Antibody side chains at a charged helix of YigI

A lone leucine stands among acidic and basic residues on a helix near the N-terminus of YigI, a bacterial medium/long-chain acyl-CoA thioesterase. This helix is the site addressed here by an antibody Fv. Structures and binding effects alike come from computed models of the complex, not from measurement.

The target sequence is: MIVSDADYELKVRSSFDKQNLMKTLGAQLVAVGPGTCEIELPFSSSLGQQHGFLHAGATTSIADSAAGYAAYTLTPKGSSVLTTELKINLLSPAQGERFFARAEVLKAGKTLTVVTSKVFAVQKGQEKLCAFLTASIMTVPHAETI

The starting design is: VH: QVQLQESGPGLVKPSETLSLTCTVSGGSISGGYYYWGWIRQPPGKGLEWIGSIYYDGSTNYNPSLKSRVTISVDTSKNQFSLKMNSMTAADTAVYYCARVIRYRRVRYNGGKIVIIDYWGQGTLVTVSS VL: QSALTQPPSVSGAPGQRVAISCTGSSALIGDEESVHWYQQLPRTAPKLLIYGNNKRRSGVPDRFSGSQSGTSASLVITGLQPEDEADYFCQSYDNSLDDVVFGTGTKVTVL

Here is the predicted structure of the unmutated complex.
């Protein structure tokens, strides 16, 4: 992937630190690269459904945020991103001590970027794919530079 | 491109209060993505952190200067300011304003990473009677 | 008080390699993006050169590189140029004091 903003990691990490939903969930930004993003979420019972699995809303939130930031790594200075469409397939029970959302840009256009994001549950050191998301991410003007 | 410009008096008498203002252009303080900081450098010496402010008014101060320092922000003017009380000859320095990136570490229990990504040109403040 | 220690000066001929060390405690220097480097040309403000131990700011030539091992970080300049003559500062953050810590500074002289 070719970046148009060589300082993409600085902007992504600054933005993630200010995202209140990720703070509420207790999510952490693990890795950022050209067209890639990895978010970790430790399990908490406050994020669980009644059977002790991670709630699908939390799964979807980390998958979507990872997808948005993966797209954000490829946008020029003075722009930002918004998710316009997402679809998530919940493939197996989200049971584990922690979860990783790993996003990868599939195709970056000038306005529209298509991203995949996979969520893995970690239990006793073993990773298992529990969700798959596809998203359409739109490039928009960044308010700070207008 | 963001630019930062310090303004204020170049001469301050001992025991008086220093007041400096930094004007930000090419970017917005109220955007909420950055912190805004002050750093100083005595002539021929190293760099010393003074403190920073977020657009909501929350601050971080160098513990050794905290009792004498107030940083404030005026988002309507896109400016932030430094006041430092009880100035002495030891406070003679070039004062820089700066844009600061701050985010949490992943592996070390909420530790912070702090990076100074843009600096003003600096203004010399001399403390002399 | 936390400290980051650098050699006061290093020198090299044009085209040579120089290295600047930055040493401190494990609270200041580690593998997770802990050390940043600034170049201060004569009579100018510092500017960000390297961040997160080893990542170059946009526009910084690839002859500048950073690394970290244990409680030591290093800035390396290969192919030294006359315009590299400047002061160089490392910087980290002390989480126990909530304080930004600068290194003592290194003057690079091009012979």
């Amino acid at each position: 992937m070719i970046v148009s903003d060589a300082d993409y990691e600085l902007k992504v990490r600054s933005s993630f630190d200010k995202q209140n939903l990720m703070k509420t969930l207790g999510a952490q930004l693990v890795a950022v690269g050209p067209g890639t993003c990895e978010i970790e979420l430790p399990f908490s019972s406050s994020l669980g459904q009644q059977h002790g699995f991670l709630h699908a809303g939390a799964t979807t939130s980390i998958a979507d945020s990872a997808a948005g930031y993966a797209a954000y790594t490829l946008t020029p200075k003075g722009s930002s991103v918004l998710t316009t469409e997402l679809k998530i397939n919940l493939l197996s029970p989200a049971q584990g001590e922690r979860f990783f959302a790993r996003a990868e840009v599939l195709k970056a256009g000038k306005t529209l970027t298509v991203v995949t994001s996979k969520v893995f549950a970690v239990q006793k050191g073993q990773e298992k794919l529990c969700a798959f998301l596809t998203a359409s991410i739109m490039t928009v003007p960044h308010a700070e530079t207008i | 491109q963001v630019q930062l410009q310090e303004s204020g008096p170049g001469l301050v008498k001992p025991s008086e209060t220093l007041s400096l203002t930094c004007t930000v252009s090419g970017g917005s303080i109220s955007g909420g993505y950055y912190y805004w900081g002050w750093i100083r450098q005595p002539p021929g010496k190293g760099l010393e952190w003074i403190g920073s402010i977020y657009y909501d008014g929350s601050t971080n101060y160098n513990p050794s200067l905290k009792s004498r320092v107030t940083i404030s922000v005026d988002t309507s003017k896109n400016q932030f300011s430094l006041k430092m009380n009880s100035m002495t000859a030891a406070d003679t320095a070039v004062y820089y304003c700066a844009r600061v990136i701050r985010y949490r570490r992943v592996r070390y229990n909420g530790g912070k990473i702090v990076i100074i990504d843009y600096w003003g040109q600096g203004t010399l403040v001399t403390v002399s009677s | 008080q936390s400290a980051l220690t650098q050699p006061p000066s290093v020198s090299g001929a044009p085209g040579q390699r120089v290295a600047i060390s930055c040493t401190g405690s494990s609270a200041l220097i580690g593998d997770e993006e802990s050390v940043h480097w600034y170049q201060q040309l004569p009579r100018t403000a510092p500017k960000l050169l390297i961040y997160g131990n080893n990542k170059r700011r946009s526009g910084v030539p690839d002859r500048f590189s950073g690394s970290q091992s244990g409680t030591s970080a290093s800035l390396v300049i290969t192919g030294l140029q006359p315009e590299d003559e400047a002061d160089y500062f490392c910087q980290s953050y002390d989480n126990s004091l909530d304080d930004v810590v600068f290194g003592t500074g290194t003057k690079v002289t091009v012979l």

Residues are numbered sequentially along each chain, not by an antibody convention. Each trial makes one swap in the working design, the best so far, and is compared with it.

Trial 1. Heavy-chain Arg104 to Leu is evaluated, and the predicted verdict is detrimental. The arginine, in CDR-H3, forms a salt bridge and a backbone hydrogen bond with the target's Asp17. With leucine, no reliable arrangement of the complex emerges. Losing the charge pair is a plausible cause, and arginine stays.

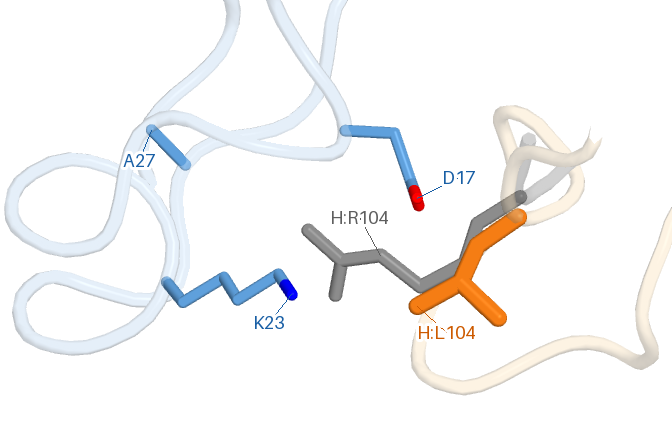
Heavy-chain Arg104 to Leu near the target's Asp17, Lys23 and Ala27, with the old side chain gray, the new one orange and target residues blue. These views use one predicted model apiece and draw its polar contacts as dashes; the text goes by what most predictions agree on, which may be fewer bonds.

Trial 2. If light-chain Tyr51 is changed to Glu, the complex is expected to be less stable. This framework tyrosine rests against the target's Leu10, whereas the variant cannot be placed with confidence. A carboxylate is probably a poor cover for leucine, especially near the target's acidic Asp7 and Glu9. The swap is dropped.

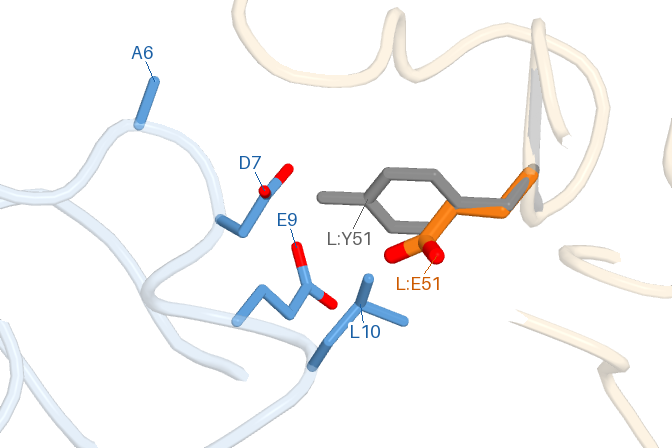
Light-chain Tyr51 to Glu, laid onto the earlier design's pose, with the target's Asp7, Glu9 and Leu10.

Trial 3. The heavy-chain Tyr35 to Asp variant, modelled with the target, appears to be a stronger binder. In CDR-H1, the tyrosine lies against the target's Lys18 and hydrogen-bonds to it; aspartate forms a salt bridge instead, suggesting that this lysine prefers an opposite charge. Heavy-chain Tyr34 also gains contact with the target's Ser14, and heavy-chain Arg102 pairs with Asp17, though it comes close to the like-charged Lys18. Asp35 enters the working design.

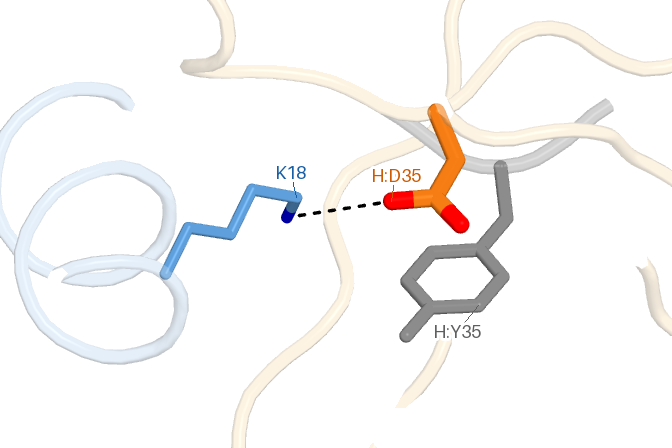
Heavy-chain Tyr35 to Asp beside the target's Lys18.

Trial 4. Here heavy-chain Ile101 to Thr is examined, and predicted binding is greatly diminished. From CDR-H3, isoleucine packs against the target's Leu10 and Ser14, while the threonine variant yields no dependable model of the complex. Both side chains are β-branched, so the likely problem is that threonine is smaller and more polar. Isoleucine remains.

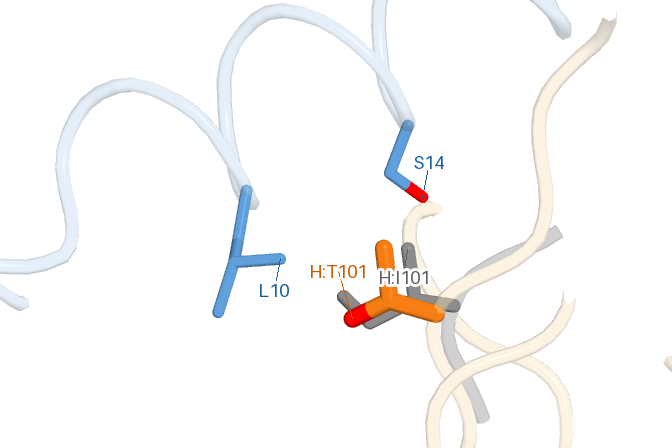
Heavy-chain Ile101 to Thr with the target's Leu10 and Ser14.

Trial 5. For heavy-chain Tyr33 to Trp, the computed verdict is strongly detrimental. This CDR-H1 tyrosine fits against the target's Ser15 and Ser80, with a backbone hydrogen bond to Ser14. Tryptophan leaves the binder's placement uncertain, perhaps because its double ring does not fit the same space. Tyrosine is retained.

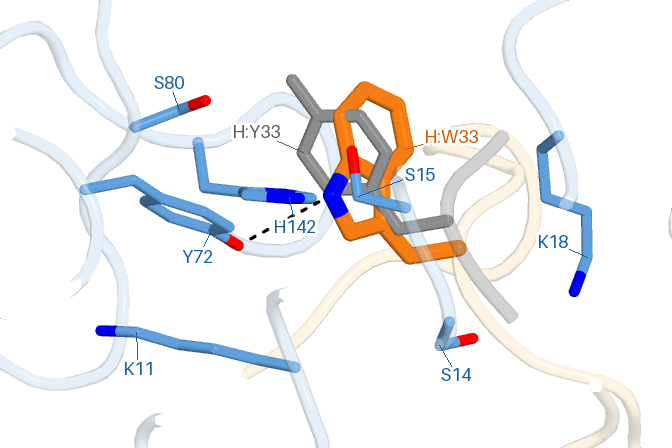
Heavy-chain Tyr33 to Trp among the target's Ser14, Ser15, Lys18, Tyr72 and Ser80.

Trial 6. Should heavy-chain Ser28 become Leu, a more stable complex is predicted. Serine, in CDR-H1, leans on the target's Glu144; with leucine, the two backbones share a hydrogen bond. Since that bond uses no side chain, leucine may act by repositioning the loop. Heavy-chain Tyr33 gains contact with the target's Lys18 and light-chain Glu33 pairs with Arg13, while heavy-chain Arg102 loses its salt bridge and Arg104 its backbone bond to Asp17. Leu28 is carried forward.

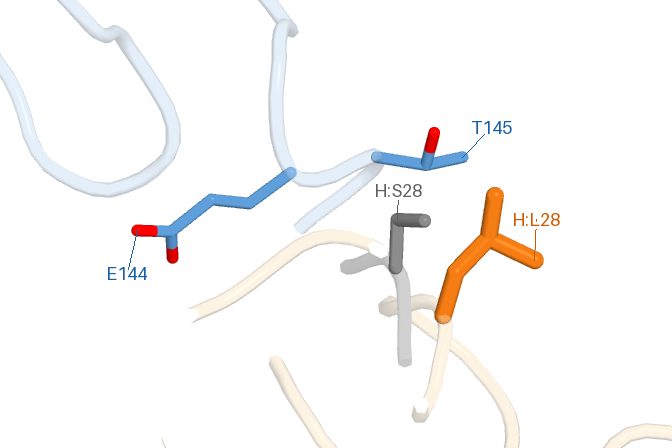
Heavy-chain Ser28 to Leu beside the target's Glu144 and Thr145.

Trial 7. In the model, the heavy-chain Tyr103 to Phe variant seems a weaker binder. Either ring at this CDR-H3 position lies against the target's Arg13 and Asp17, so the local contacts do not explain the decline. The only other change brings light-chain Lys55 near the like-charged Arg13. The working design keeps tyrosine.

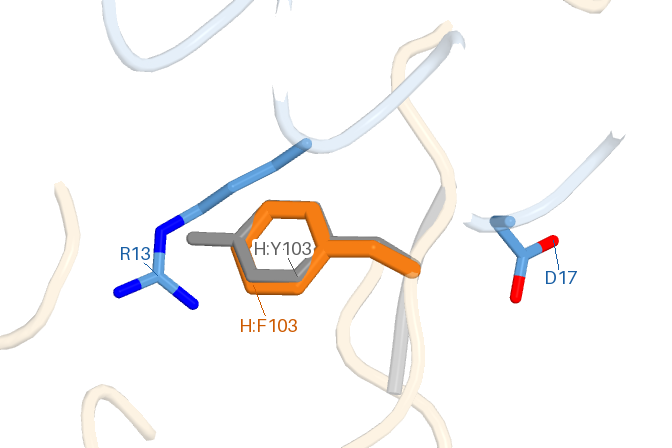
Heavy-chain Tyr103 to Phe with the target's Arg13 and Asp17.

Trial 8. Heavy-chain Tyr103 to Lys is examined next, and it sharply reduces predicted binding. Where tyrosine covers the target's Arg13 and Asp17, lysine gives no trustworthy pose. Although it could in principle pair with the aspartate, it removes the flat ring and brings positive charge toward the arginine, and either may be costly. It is not adopted.

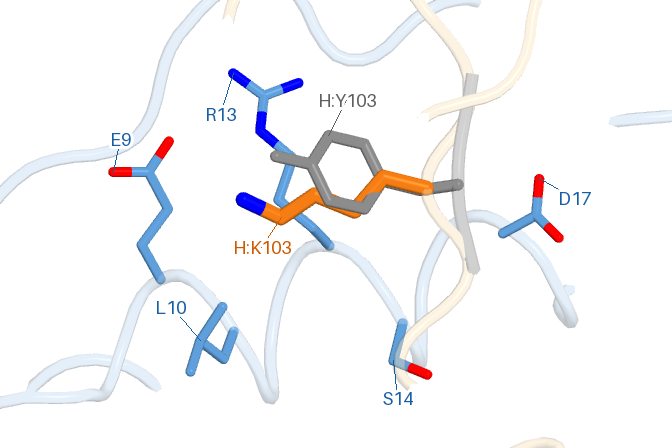
Heavy-chain Tyr103 to Lys, laid onto the earlier design's pose, with the target's Arg13, Ser14 and Asp17.

Trial 9. On heavy-chain Gly31 to Phe, the predicted verdict is strongly beneficial. Glycine, in CDR-H1, only grazes the target's Ala143 and Glu144, whereas phenylalanine packs against both and against Ser80, apparently filling unused space. Heavy-chain Leu28 now reaches the target's Thr145, and heavy-chain Tyr33 gives up Lys18 to contact Tyr72 and hydrogen-bond to Ser80. Heavy-chain Val106 loses its packing against the target's Val30. Phe31 joins the working design.

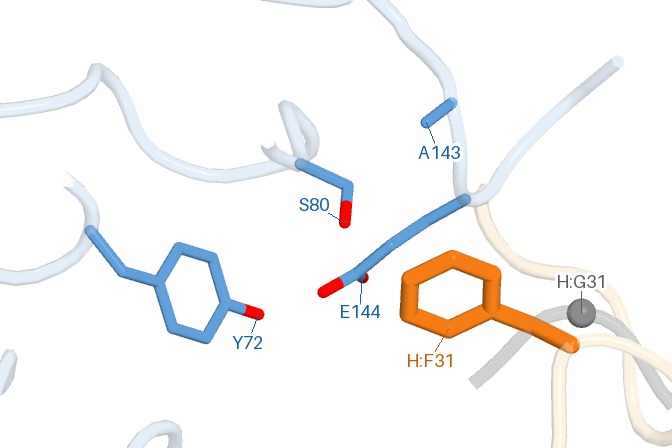
Heavy-chain Gly31 to Phe with the target's Tyr72, Ser80, Ala143 and Glu144.

Trial 10. With heavy-chain Val106 changed to Pro, the complex is expected to be about as stable as before. The CDR-H3 valine merely brushes the target's Gln28, Leu29, Val30 and Glu40, while proline settles against Val30. This contact seems too peripheral to matter much, and valine stays.

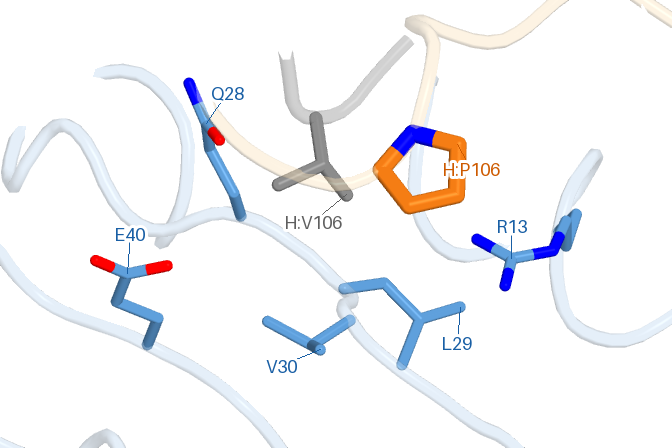
Heavy-chain Val106 to Pro near the target's Gln28, Leu29, Val30 and Glu40.

Trial 11. Modelled in the complex, the heavy-chain Tyr33 to Glu variant looks a far weaker binder. Glutamate keeps the hydrogen bonds to the target's Ser14 and Ser80 and adds one to Tyr72, but loses the ring's packing against Ser15 and Tyr72. Heavy-chain Leu28 loses its backbone bond to the target's Glu144, and Phe31 leaves Ala143 and Glu144 for His142. New backbone bonds from heavy-chain Arg102 and Arg104 to the target helix do not compensate. Together with the tryptophan result, this suggests that the position needs a ring of tyrosine's size, so tyrosine is kept.

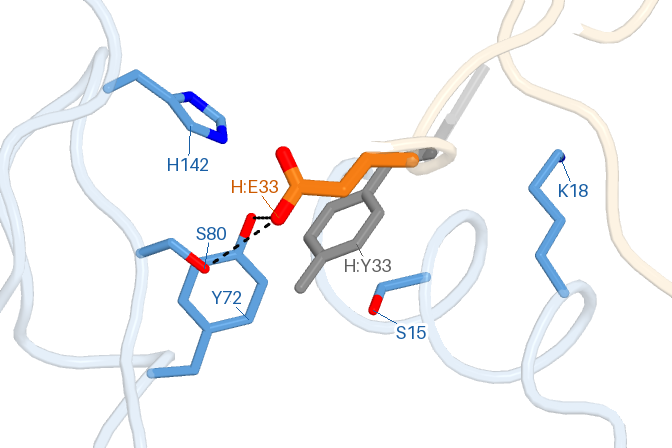
Heavy-chain Tyr33 to Glu with the target's Ser15, Tyr72, Ser80 and His142.

Trial 12. When light-chain Asp99 to Ala is examined, predicted binding is essentially unaffected. Neither residue at this CDR-L3 position makes lasting contact with the target, which probably explains the indifference. Heavy-chain Val106 regains the target's Val30, but the working design is unchanged.

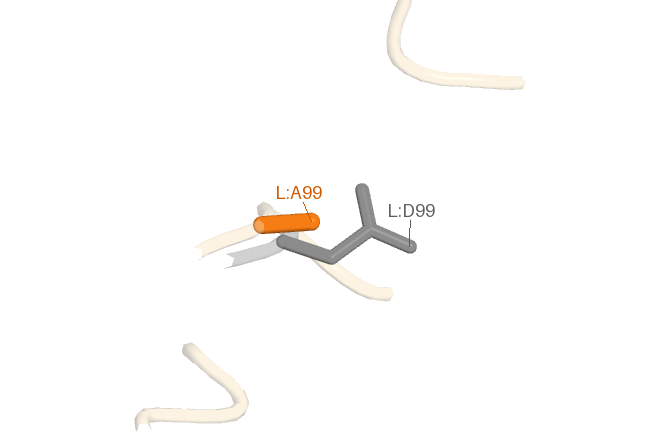
Light-chain Asp99 to Ala, with no target residue close enough to be drawn.

Trial 13. Heavy-chain Tyr103 to Phe is evaluated again, now with Phe31 present, and the computed verdict is inconsequential. Phenylalanine keeps the contact with the target's Arg13 but not with Asp17. Heavy-chain Tyr34 loses a hydrogen bond to the target's Glu144, and heavy-chain Val106 touches Val30. Read with trials 7 and 8, this suggests that the ring matters more consistently than its hydroxyl. Phenylalanine offers no gain, and tyrosine stays.

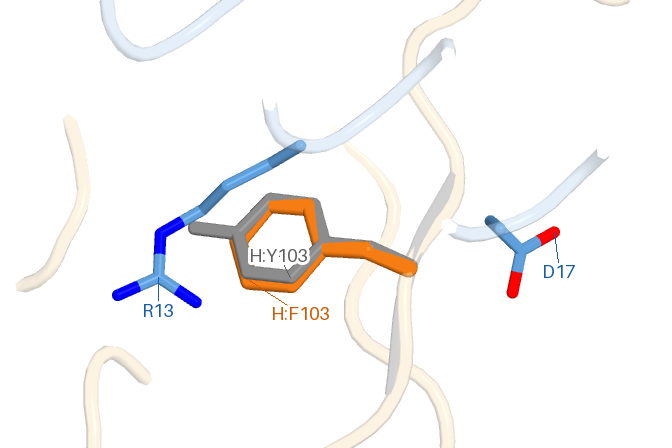
Heavy-chain Tyr103 to Phe beside the target's Arg13 and Asp17.

Trial 14. If the binder takes heavy-chain Tyr34 to Arg, the complex is predicted to be much less stable. This CDR-H1 tyrosine packs against the target's Ser14 and hydrogen-bonds to Glu144; arginine makes only glancing contact with Lys11 and Ser14. Heavy-chain Phe31 and Tyr33 shift to other contacts, losing their packing and hydrogen bond, respectively, at the target's Ser80, and heavy-chain Arg99 loses its salt bridge to Glu144. The ring may therefore help hold its neighbours in place, and it is retained.

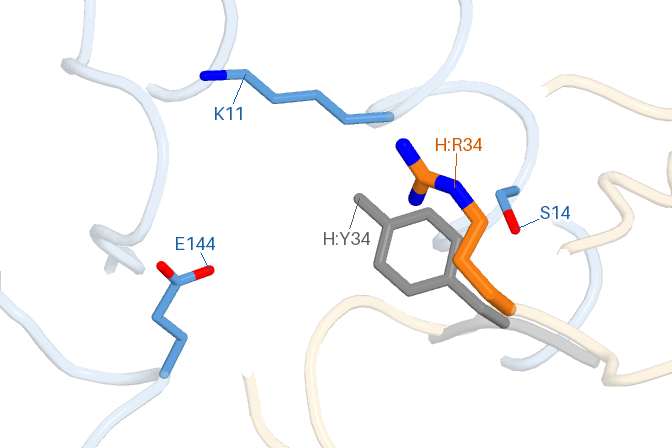
Heavy-chain Tyr34 to Arg with the target's Lys11, Ser14 and Glu144.

Trial 15. The modelled heavy-chain Asp117 to Arg variant seems no different as a binder. The CDR-H3 aspartate has no persistent target contact, while arginine reaches the target's Asp7 and forms a salt bridge. However, light-chain Arg57 loses its own bridge to Asp7 and light-chain Ser58 its backbone bond, so the new pair appears only to replace existing ones. The bond from heavy-chain Tyr34 to the target's Glu144 also lapses. Aspartate stays.

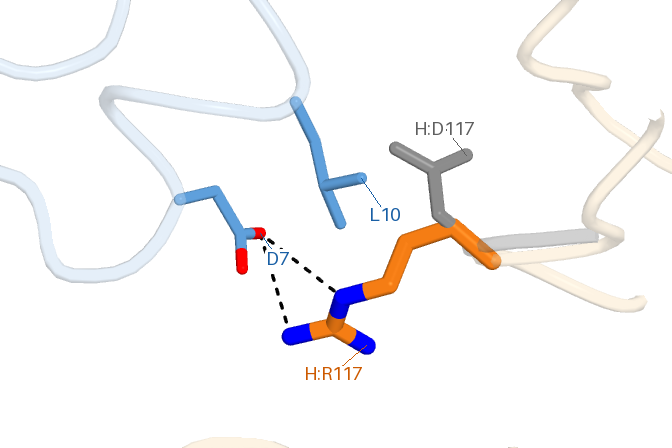
Heavy-chain Asp117 to Arg near the target's Asp7 and Leu10.

Trial 16. Here heavy-chain Gly32 to Lys is examined, and computed binding is greatly diminished. Both residues at this CDR-H1 position scarcely reach the target's Lys18. Heavy-chain Tyr34 loses its packing against the target's Ser14, although it gains packing against Glu144 and new hydrogen bonds form to Ser15 and Asp17. These contacts do not clearly explain so large a loss; the loop may need glycine's flexibility, or the two lysines may repel. Glycine is kept.

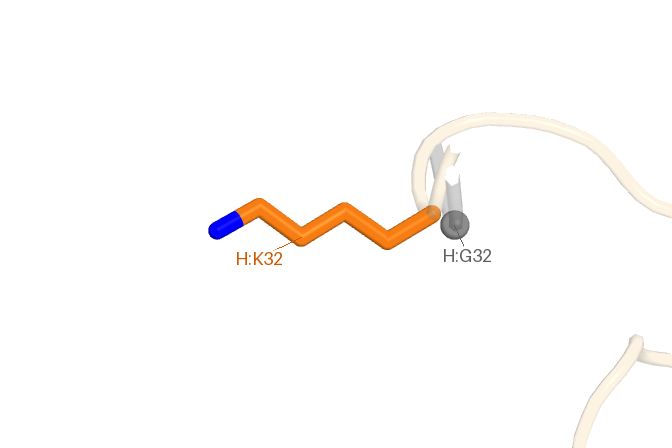
Heavy-chain Gly32 to Lys, with no target residue close enough to be drawn.

The best design overall is that of trial 9, which carries heavy-chain Ser28 to Leu, Gly31 to Phe and Tyr35 to Asp, all in CDR-H1. Its interface is modelled with confidence, and it is predicted to bind far better than the starting design.

The final sequence is: VH: QVQLQESGPGLVKPSETLSLTCTVSGGLISFGYYDWGWIRQPPGKGLEWIGSIYYDGSTNYNPSLKSRVTISVDTSKNQFSLKMNSMTAADTAVYYCARVIRYRRVRYNGGKIVIIDYWGQGTLVTVSS VL: QSALTQPPSVSGAPGQRVAISCTGSSALIGDEESVHWYQQLPRTAPKLLIYGNNKRRSGVPDRFSGSQSGTSASLVITGLQPEDEADYFCQSYDNSLDDVVFGTGTKVTVL

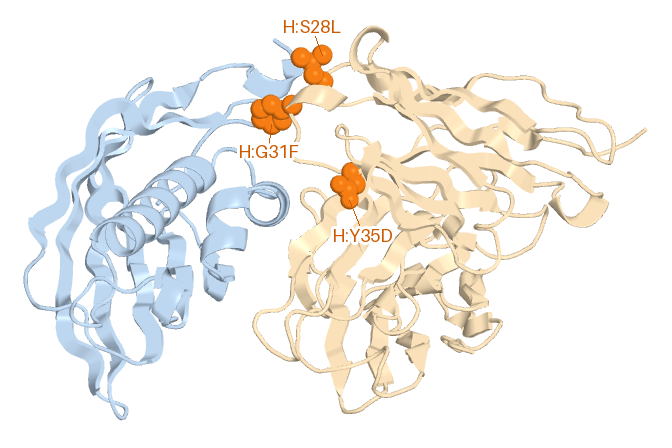
The whole final complex, with the target pale blue, the binder pale orange and the side chains that differ from the start as orange spheres.

Against this target, the predictions favor nonpolar cover for Leu10, supplied by heavy-chain Ile101 and light-chain Tyr51, and an aromatic ring at heavy-chain 103 over the target's Arg13 and Asp17. In CDR-H1 they favor phenylalanine at 31 against the target's Ser80, Ala143 and Glu144, leucine at 28 along the target's C-terminus, glycine at 32 and tyrosines at 33 and 34.

Around these, the favored design matches charges. Heavy-chain Asp35 meets the target's Lys18, heavy-chain Arg102 meets Asp17 and heavy-chain Arg99 meets Glu144, while light-chain Lys55 and Arg57 meet Glu9 and Asp7. Arginine is also preferred to leucine at heavy-chain 104, though its early bridge to Asp17 is absent from the final model.

The predictions argue against polar or charged side chains over the target's Leu10, charged replacements for heavy-chain Gly32, Tyr33, Tyr34 or Tyr103, and a larger ring at heavy-chain 33. Little is expected from swaps at the rim, or from a new salt bridge to a target residue that already has a partner.